# Nanobody side chains against streptococcal Veg protein

The target was Veg protein from Streptococcus. Its site consisted of strands mixing hydrophobic residues with glutamates, bordered by loops.

Target sequence: MSDAFSDVAKMKEIKEGIRTHEGHIVELTLENGRKREKNKQGRIIEVYQSLFIVEFEDPNNTYVESYTYSDILTEKILIHYLD

Starting nanobody: QVQLVESGGGLVQAGGSLRLSCTASGYASSINRFAWYRQAPGKERELVAAINSDGRATYADSVKGRFTISRDNTKNTVSLQMDSLKPEDTAVYYCNAIIVDFPRPPPSSFWGQGTQVTVSS

Predicted structure:
Amino acid sequence: MSDAFSDVAKMKEIKEGIRTHEGHIVELTLENGRKREKNKQGRIIEVYQSLFIVEFEDPNNTYVESYTYSDILTEKILIHYLD
Amino acid sequence: QVQLVESGGGLVQAGGSLRLSCTASGYASSINRFAWYRQAPGKERELVAAINSDGRATYADSVKGRFTISRDNTKNTVSLQMDSLKPEDTAVYYCNAIIVDFPRPPPSSFWGQGTQVTVSS
């Protein structure tokens, strides 16, 4: 099976994984080229066709970020489902 | 700019009920998600309930079967019906709204000022 077919299958698995974990806590490791990566935990709060939203908490603050499924496919972010 | 105004908090005896309300005002055309969070003294803020634009609701385990979240999209209002209240439900309750302006992320998150709920034994 060609790499193109493997990427389509991986993207489908990524989208289904995110969809089935809406409302659940995840751990993200952010790969940003020259930047040191940090693990952070957040909750998947909304899932859309092209992106999903994760809510993170700092002490005394809550913020949101969006990510694309391509970010997971290309390993710009690494995701672990914690619950 | 979106502003969230909560109402409906107060003092109630255990076993009683309260209904919280939160109205989003401003220039937002669509609210993608409403949520209620709460924070008791000395504890971290926790998600209580959330409802997305298609009406799907989620609840913390500690409130399932007792609390009901609902929204009125024509008024951009979210409500939390709280039944069978317990002293451990005592907290400041915060309304939260998420707006996603497709196709142009990032999302915007807005918070209300909080409303006190106190449940006496």

Numbering runs sequentially along each chain, without an antibody scheme. All structures and binding outcomes here were computed, not measured. Each step was compared with the working design, meaning the best one so far, and every swap was in the binder.

## CDR1 and CDR3 over the strands and loops

In step 1, Asn32→Gly with Ile98→Pro presumably made the binder inferior to the working design. Asn32 in CDR1 had hydrogen-bonded to target Tyr48, and Ile98 in CDR3 had rested on target Ile45. No reliable pose emerged. Glycine lacks the amide and proline restricts the backbone, so either could have been responsible.

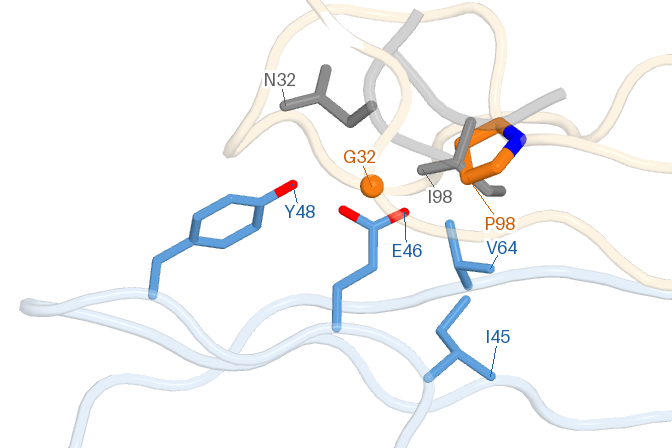
Asn32→Gly and Ile98→Pro near target Ile45, Glu46, Tyr48 and Val64, with old side chains gray, new ones orange and target residues blue. Each close-up shows one of several predicted models, with close polar atoms joined by dashes; a bond that most other predictions lack is treated as absent in the text.

Step 2 tried Pro107→Lys, which was predicted to hurt binding. This CDR3 proline had sat against target Ile53, Val64, Glu65 and Ser66. The variant could not be placed with confidence; a long, charged chain probably suited that partly hydrophobic patch poorly.

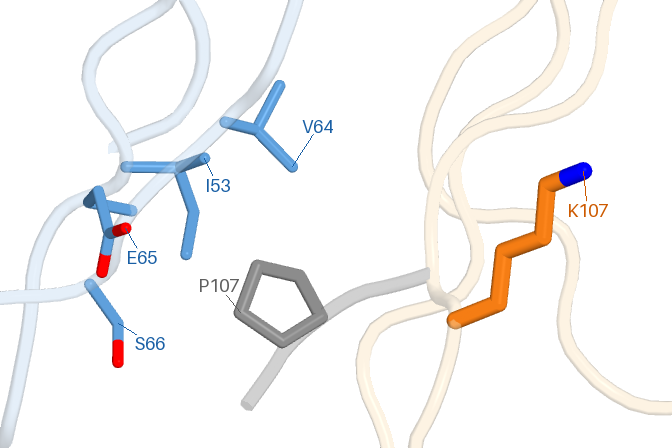
Pro107→Lys laid onto the earlier pose, beside target Ile53, Val64, Glu65 and Ser66.

For step 3, Pro107→Val, the computed verdict was neutral. Valine kept the contacts with target Ile53, Val64 and Glu65, though not Ser66. Being compact and nonpolar, it seemed a fair substitute, but the working design kept proline.

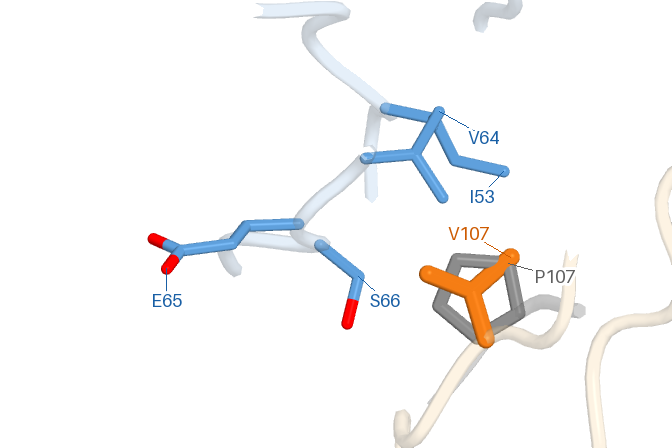
Pro107→Val beside target Ile53, Val64, Glu65 and Ser66.

With Ile98→Val and Pro107→Gly in step 4, predicted affinity slipped. The pose became uncertain. Both swaps removed carbon that could cover the target, around Ile45 and the Ile53 patch respectively, and glycine may also have loosened the loop.

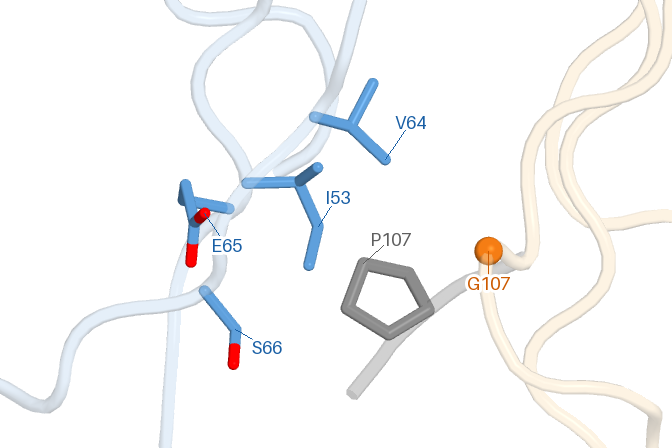
Pro107→Gly laid onto the earlier pose, beside target Ile53, Val64, Glu65 and Ser66.

In step 5, Asn32→Arg with Phe102→Tyr presumably left the binder weaker. Asn32 had bonded to target Tyr48, while CDR3's Phe102 had lain against Tyr48 and Leu51. With no dependable pose, I could not separate the longer, charged arginine from the added hydroxyl.

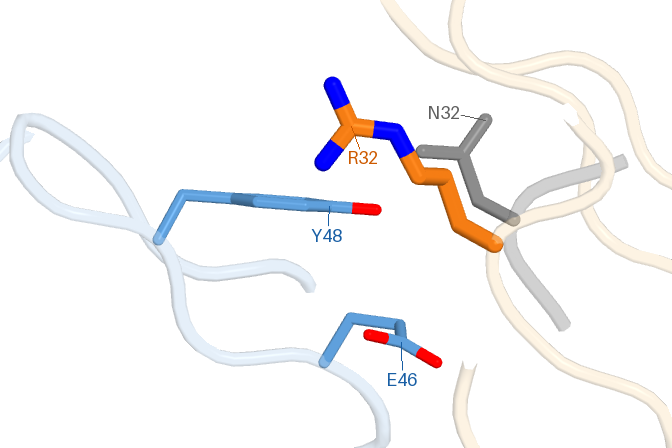
Asn32→Arg near target Glu46 and Tyr48.

Step 6 paired Arg33→Gly with Val100→Pro, which hurt modelled binding. Arg33 in CDR1 had leaned on target Ile45 and Glu46, and Val100 in CDR3 on Tyr48 and Ile53. No convincing complex formed, perhaps because a positive side chain vanished beside a glutamate, or because proline bent the loop.

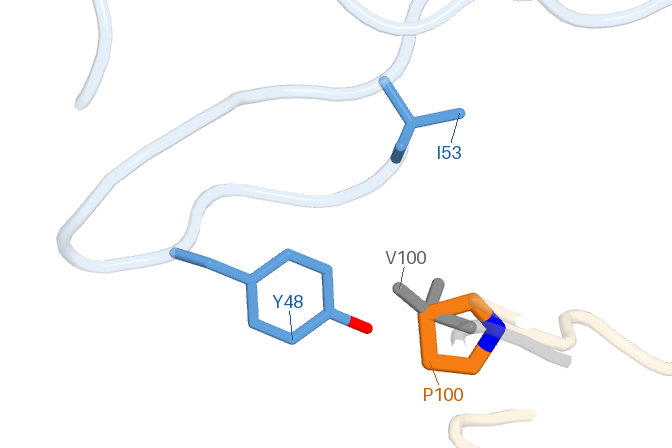
Val100→Pro laid onto the earlier pose, beside target Tyr48 and Ile53.

The computed verdict on step 7, Pro105→Met, was destabilizing. This CDR3 proline had touched target Leu51, and the variant had no trustworthy placement. Methionine ought to suit a leucine neighbour, so hydrophobicity alone was apparently not enough.

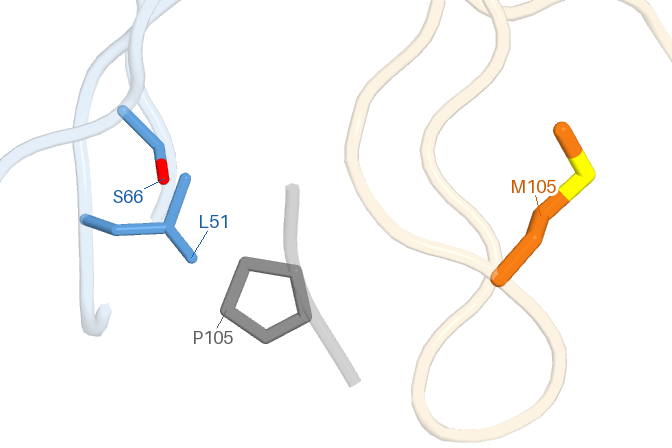
Pro105→Met laid onto the earlier pose, near target Leu51 and Ser66.

With Asn96→Ile and Phe102→Tyr in step 8, expected affinity fell. Asn96, at the base of CDR3, had made no lasting target contact, whereas Phe102 had covered target Tyr48 and Leu51. The pose was unresolved. Tyrosine was again a suspect, though isoleucine could have disturbed the loop's base.

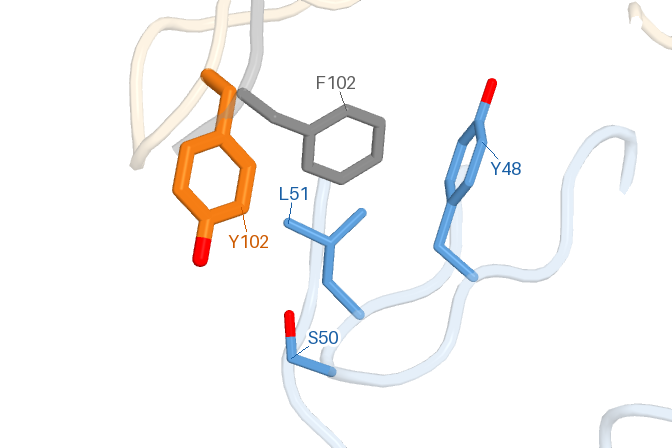
Phe102→Tyr near target Tyr48, Ser50 and Leu51.

In step 9, Val100→Ile with Phe102→Thr presumably made a poorer binder. The original pair had covered target Tyr48, Leu51 and Ile53, and the variant found no clear pose. Threonine gave up a broad aromatic face, while isoleucine added bulk that may not have fitted.

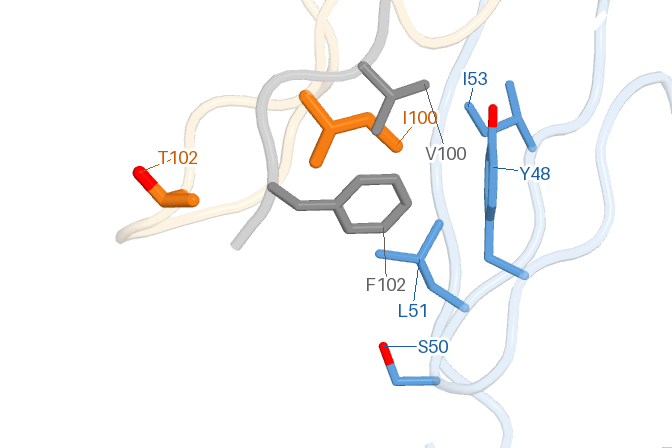
Val100→Ile and Phe102→Thr near target Tyr48, Ser50, Leu51 and Ile53.

Step 10 brought Pro107→Tyr, also predicted to hurt binding. No credible pose replaced proline's fit against target Ile53 and Val64 through Ser66. Taken with the lysine, glycine and valine variants, this suggested room for a small nonpolar side chain and little more.

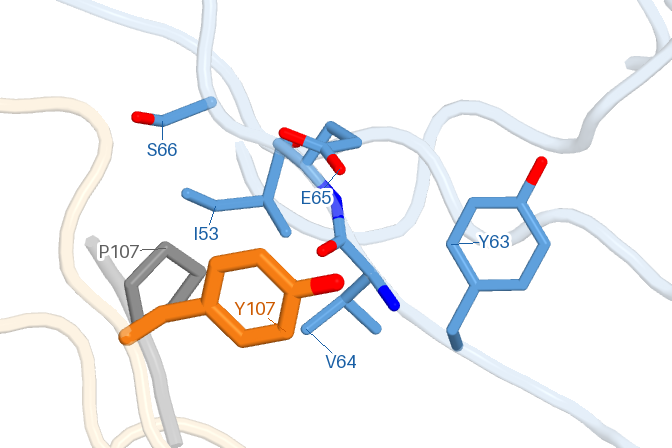
Pro107→Tyr laid onto the earlier pose, beside target Ile53, Tyr63, Val64, Glu65 and Ser66.

## CDR2 and the length of CDR3

For step 11, Ala57→Lys with Ile98→Leu, the computed verdict was stabilizing. Position 57 in CDR2 had no steady target contact before or after. Leu98 traded isoleucine's contact with target Ile45 for Glu46, Ile53 and Val64. Branching farther from the backbone may have improved its reach, but lysine could also have helped near this acidic surface. Both swaps entered the working design.

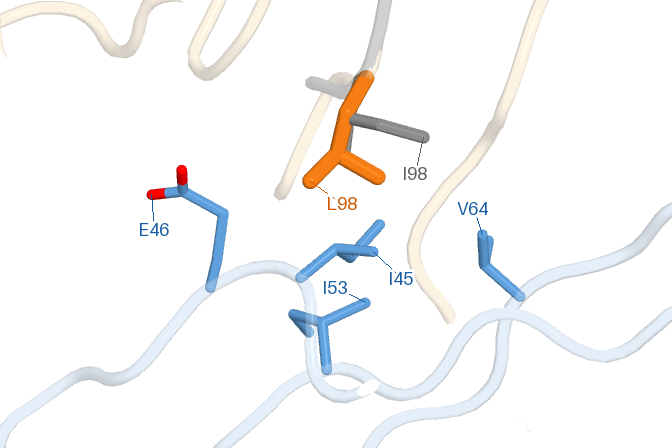
Ile98→Leu among target Ile45, Glu46, Ile53 and Val64.

With Pro105→His and Pro106→Thr in step 12, predicted affinity climbed. In the working design, Pro105 had only grazed target Ser66. His105 lay against Leu51, and its backbone hydrogen-bonded to Ser66. Thr106 brushed Ser66, where Pro106 had made no steady contact, while binder Asn32 lost its bond to target Tyr48.

Replacing proline frees a backbone NH, but methionine had done that too, so the histidine ring or the neighbouring threonine probably mattered. Both swaps were carried forward.

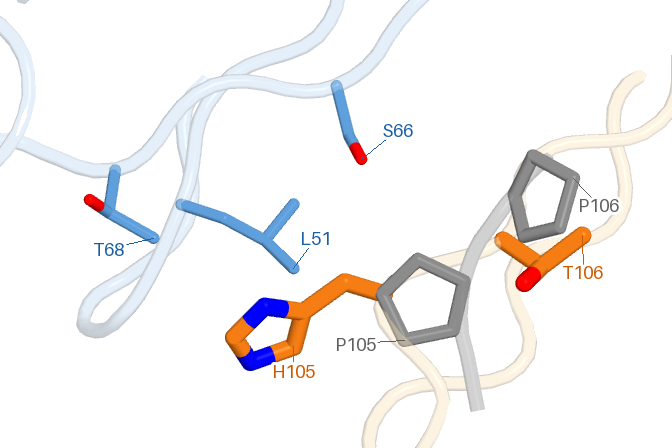
Pro105→His and Pro106→Thr near target Leu51, Ser66 and Thr68.

In step 13, Asn52→Ser with Phe102→Tyr presumably made the binder inferior to the working design. Ser52 in CDR2 hydrogen-bonded to target Glu46, which asparagine had only skimmed. Elsewhere, binder Asn32 regained target Tyr48, binder Arg45 formed a salt bridge with target Glu57, and binder Leu47 met target Arg43.

However, Tyr102 lost phenylalanine's hold on target Tyr48 and Leu51, and binder Val100 also left Tyr48. The new contacts seemingly could not repay that lost packing, although the tyrosine swap was never tested alone.

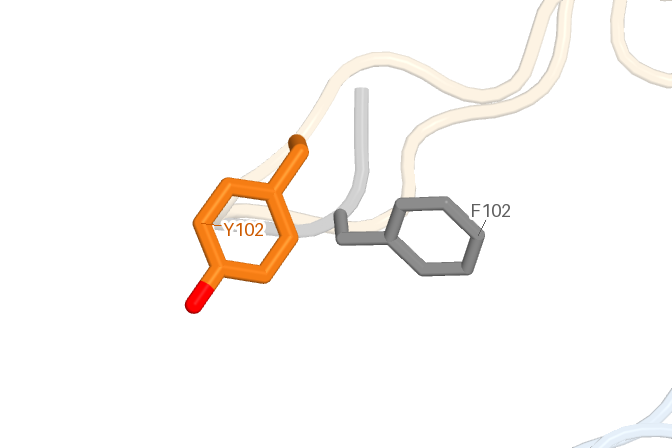
Phe102→Tyr with the old binder laid onto the new pose and no target residue close enough to draw.

Step 14 returned to Pro107→Val, and this time it helped modelled binding. Valine retained proline's contacts with target Ile53, Val64, Glu65 and Ser66, and binder Arg56 gained a salt bridge to target Glu46. Meanwhile binder Leu98, Val100 and Ser109 lost touch with target Glu46, Ile53 and Val64, respectively.

The same swap had been neutral in step 3, so its value apparently depended on the intervening changes, perhaps those next door at 105 and 106. Val107 joined the working design.

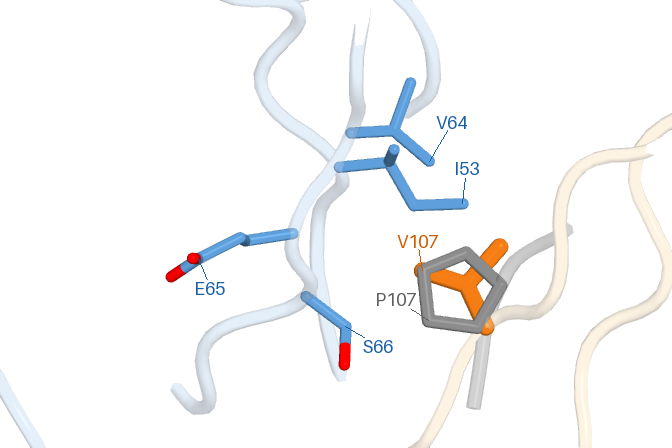
Pro107→Val against target Ile53, Val64, Glu65 and Ser66.

## Around target Glu46

The computed verdict on step 15, Arg33→Tyr, was destabilizing. Tyrosine still lay against target Ile45 and Glu46 but could not reproduce the salt bridge that arginine now made with Glu46. That pointed to charge mattering beyond the packing.

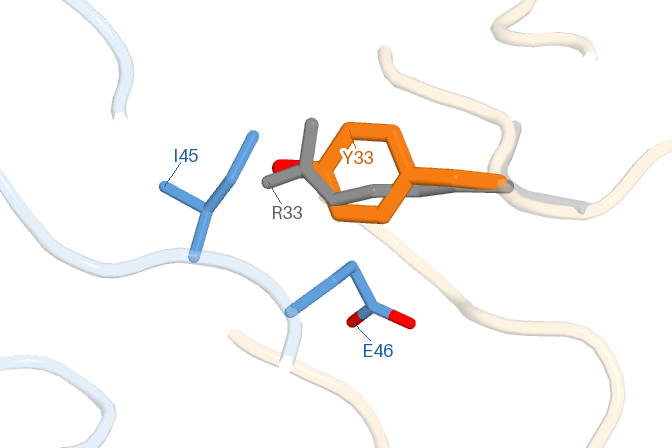
Arg33→Tyr beside target Ile45 and Glu46.

With Leu98→Glu in step 16, predicted affinity dropped sharply. Leucine had rested on target Val64, whereas glutamate put a negative charge near target Glu46. Binder Arg33 and Arg56 both lost their salt bridges to Glu46. The swap likely cost hydrophobic contact and disrupted the charge pairing at once.

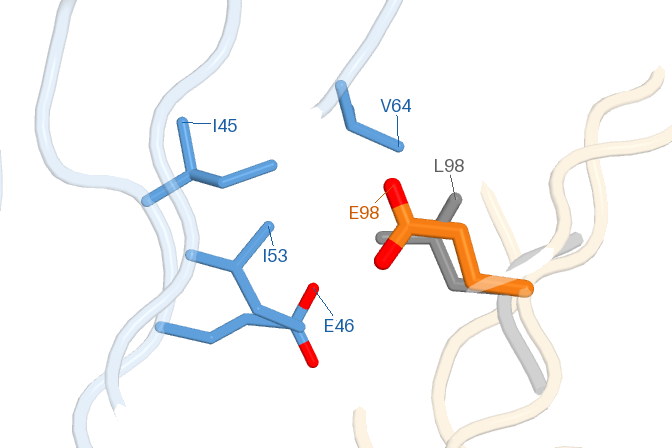
Leu98→Glu among target Ile45, Glu46, Ile53 and Val64.

In step 17, Arg33→Met with Arg56→Lys presumably made the binder far weaker. Met33 still touched target Glu46 but lost the salt bridge and the Ile45 contact. Lys56 kept arginine's bridge to target Glu22 but not to Glu46, perhaps because its smaller charged group could not span both. Glu46 was left without either partner, though the swaps' separate costs were unknown.

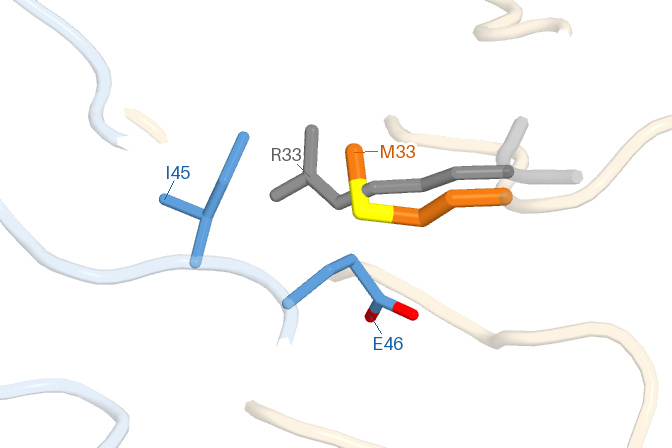
Arg33→Met beside target Ile45 and Glu46.

## The complete interface

The best design came from step 14 and carried Ala57→Lys, Ile98→Leu, Pro105→His, Pro106→Thr and Pro107→Val. It was predicted to bind far better than the starting nanobody, with a confidently modelled interface.

Final sequence: QVQLVESGGGLVQAGGSLRLSCTASGYASSINRFAWYRQAPGKERELVAAINSDGRKTYADSVKGRFTISRDNTKNTVSLQMDSLKPEDTAVYYCNALIVDFPRHTVSSFWGQGTQVTVSS

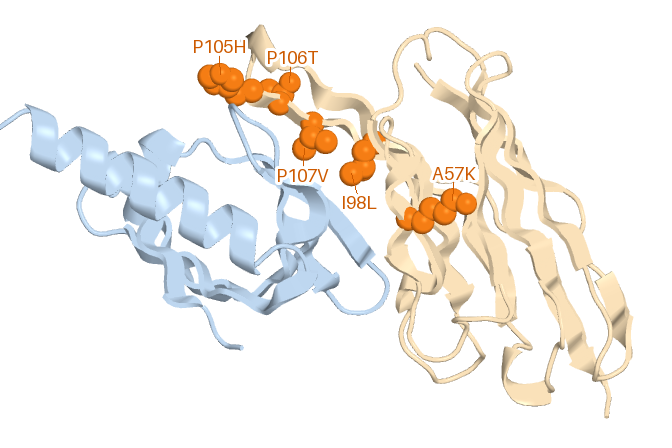
The final complex, with the target pale blue, the binder pale orange and side chains differing from the start as orange spheres.

The predictions favored arginines at binder positions 33 and 56, both pairing with target Glu46 and Arg56 also reaching Glu22. Beside them they favored nonpolar CDR3 side chains: Leu98 on target Val64, Val100 and Phe102 on Tyr48 and Leu51, and a compact Val107 on Ile53 and Val64 through Ser66.

His105, introduced with Thr106, contacted target Leu51 and Thr68 and bonded through its backbone to Ser66. Framework Tyr37 hydrogen-bonded to target Glu55 and Trp111 rested on target Thr62, though neither was varied.

The predictions disfavored an acid at 98, loss of the positive charges around target Glu46, long or bulky side chains at 107, and methionine alone at 105. Every variant replacing Phe102 also fared worse, always alongside another swap, so keeping that ring looked the safer choice.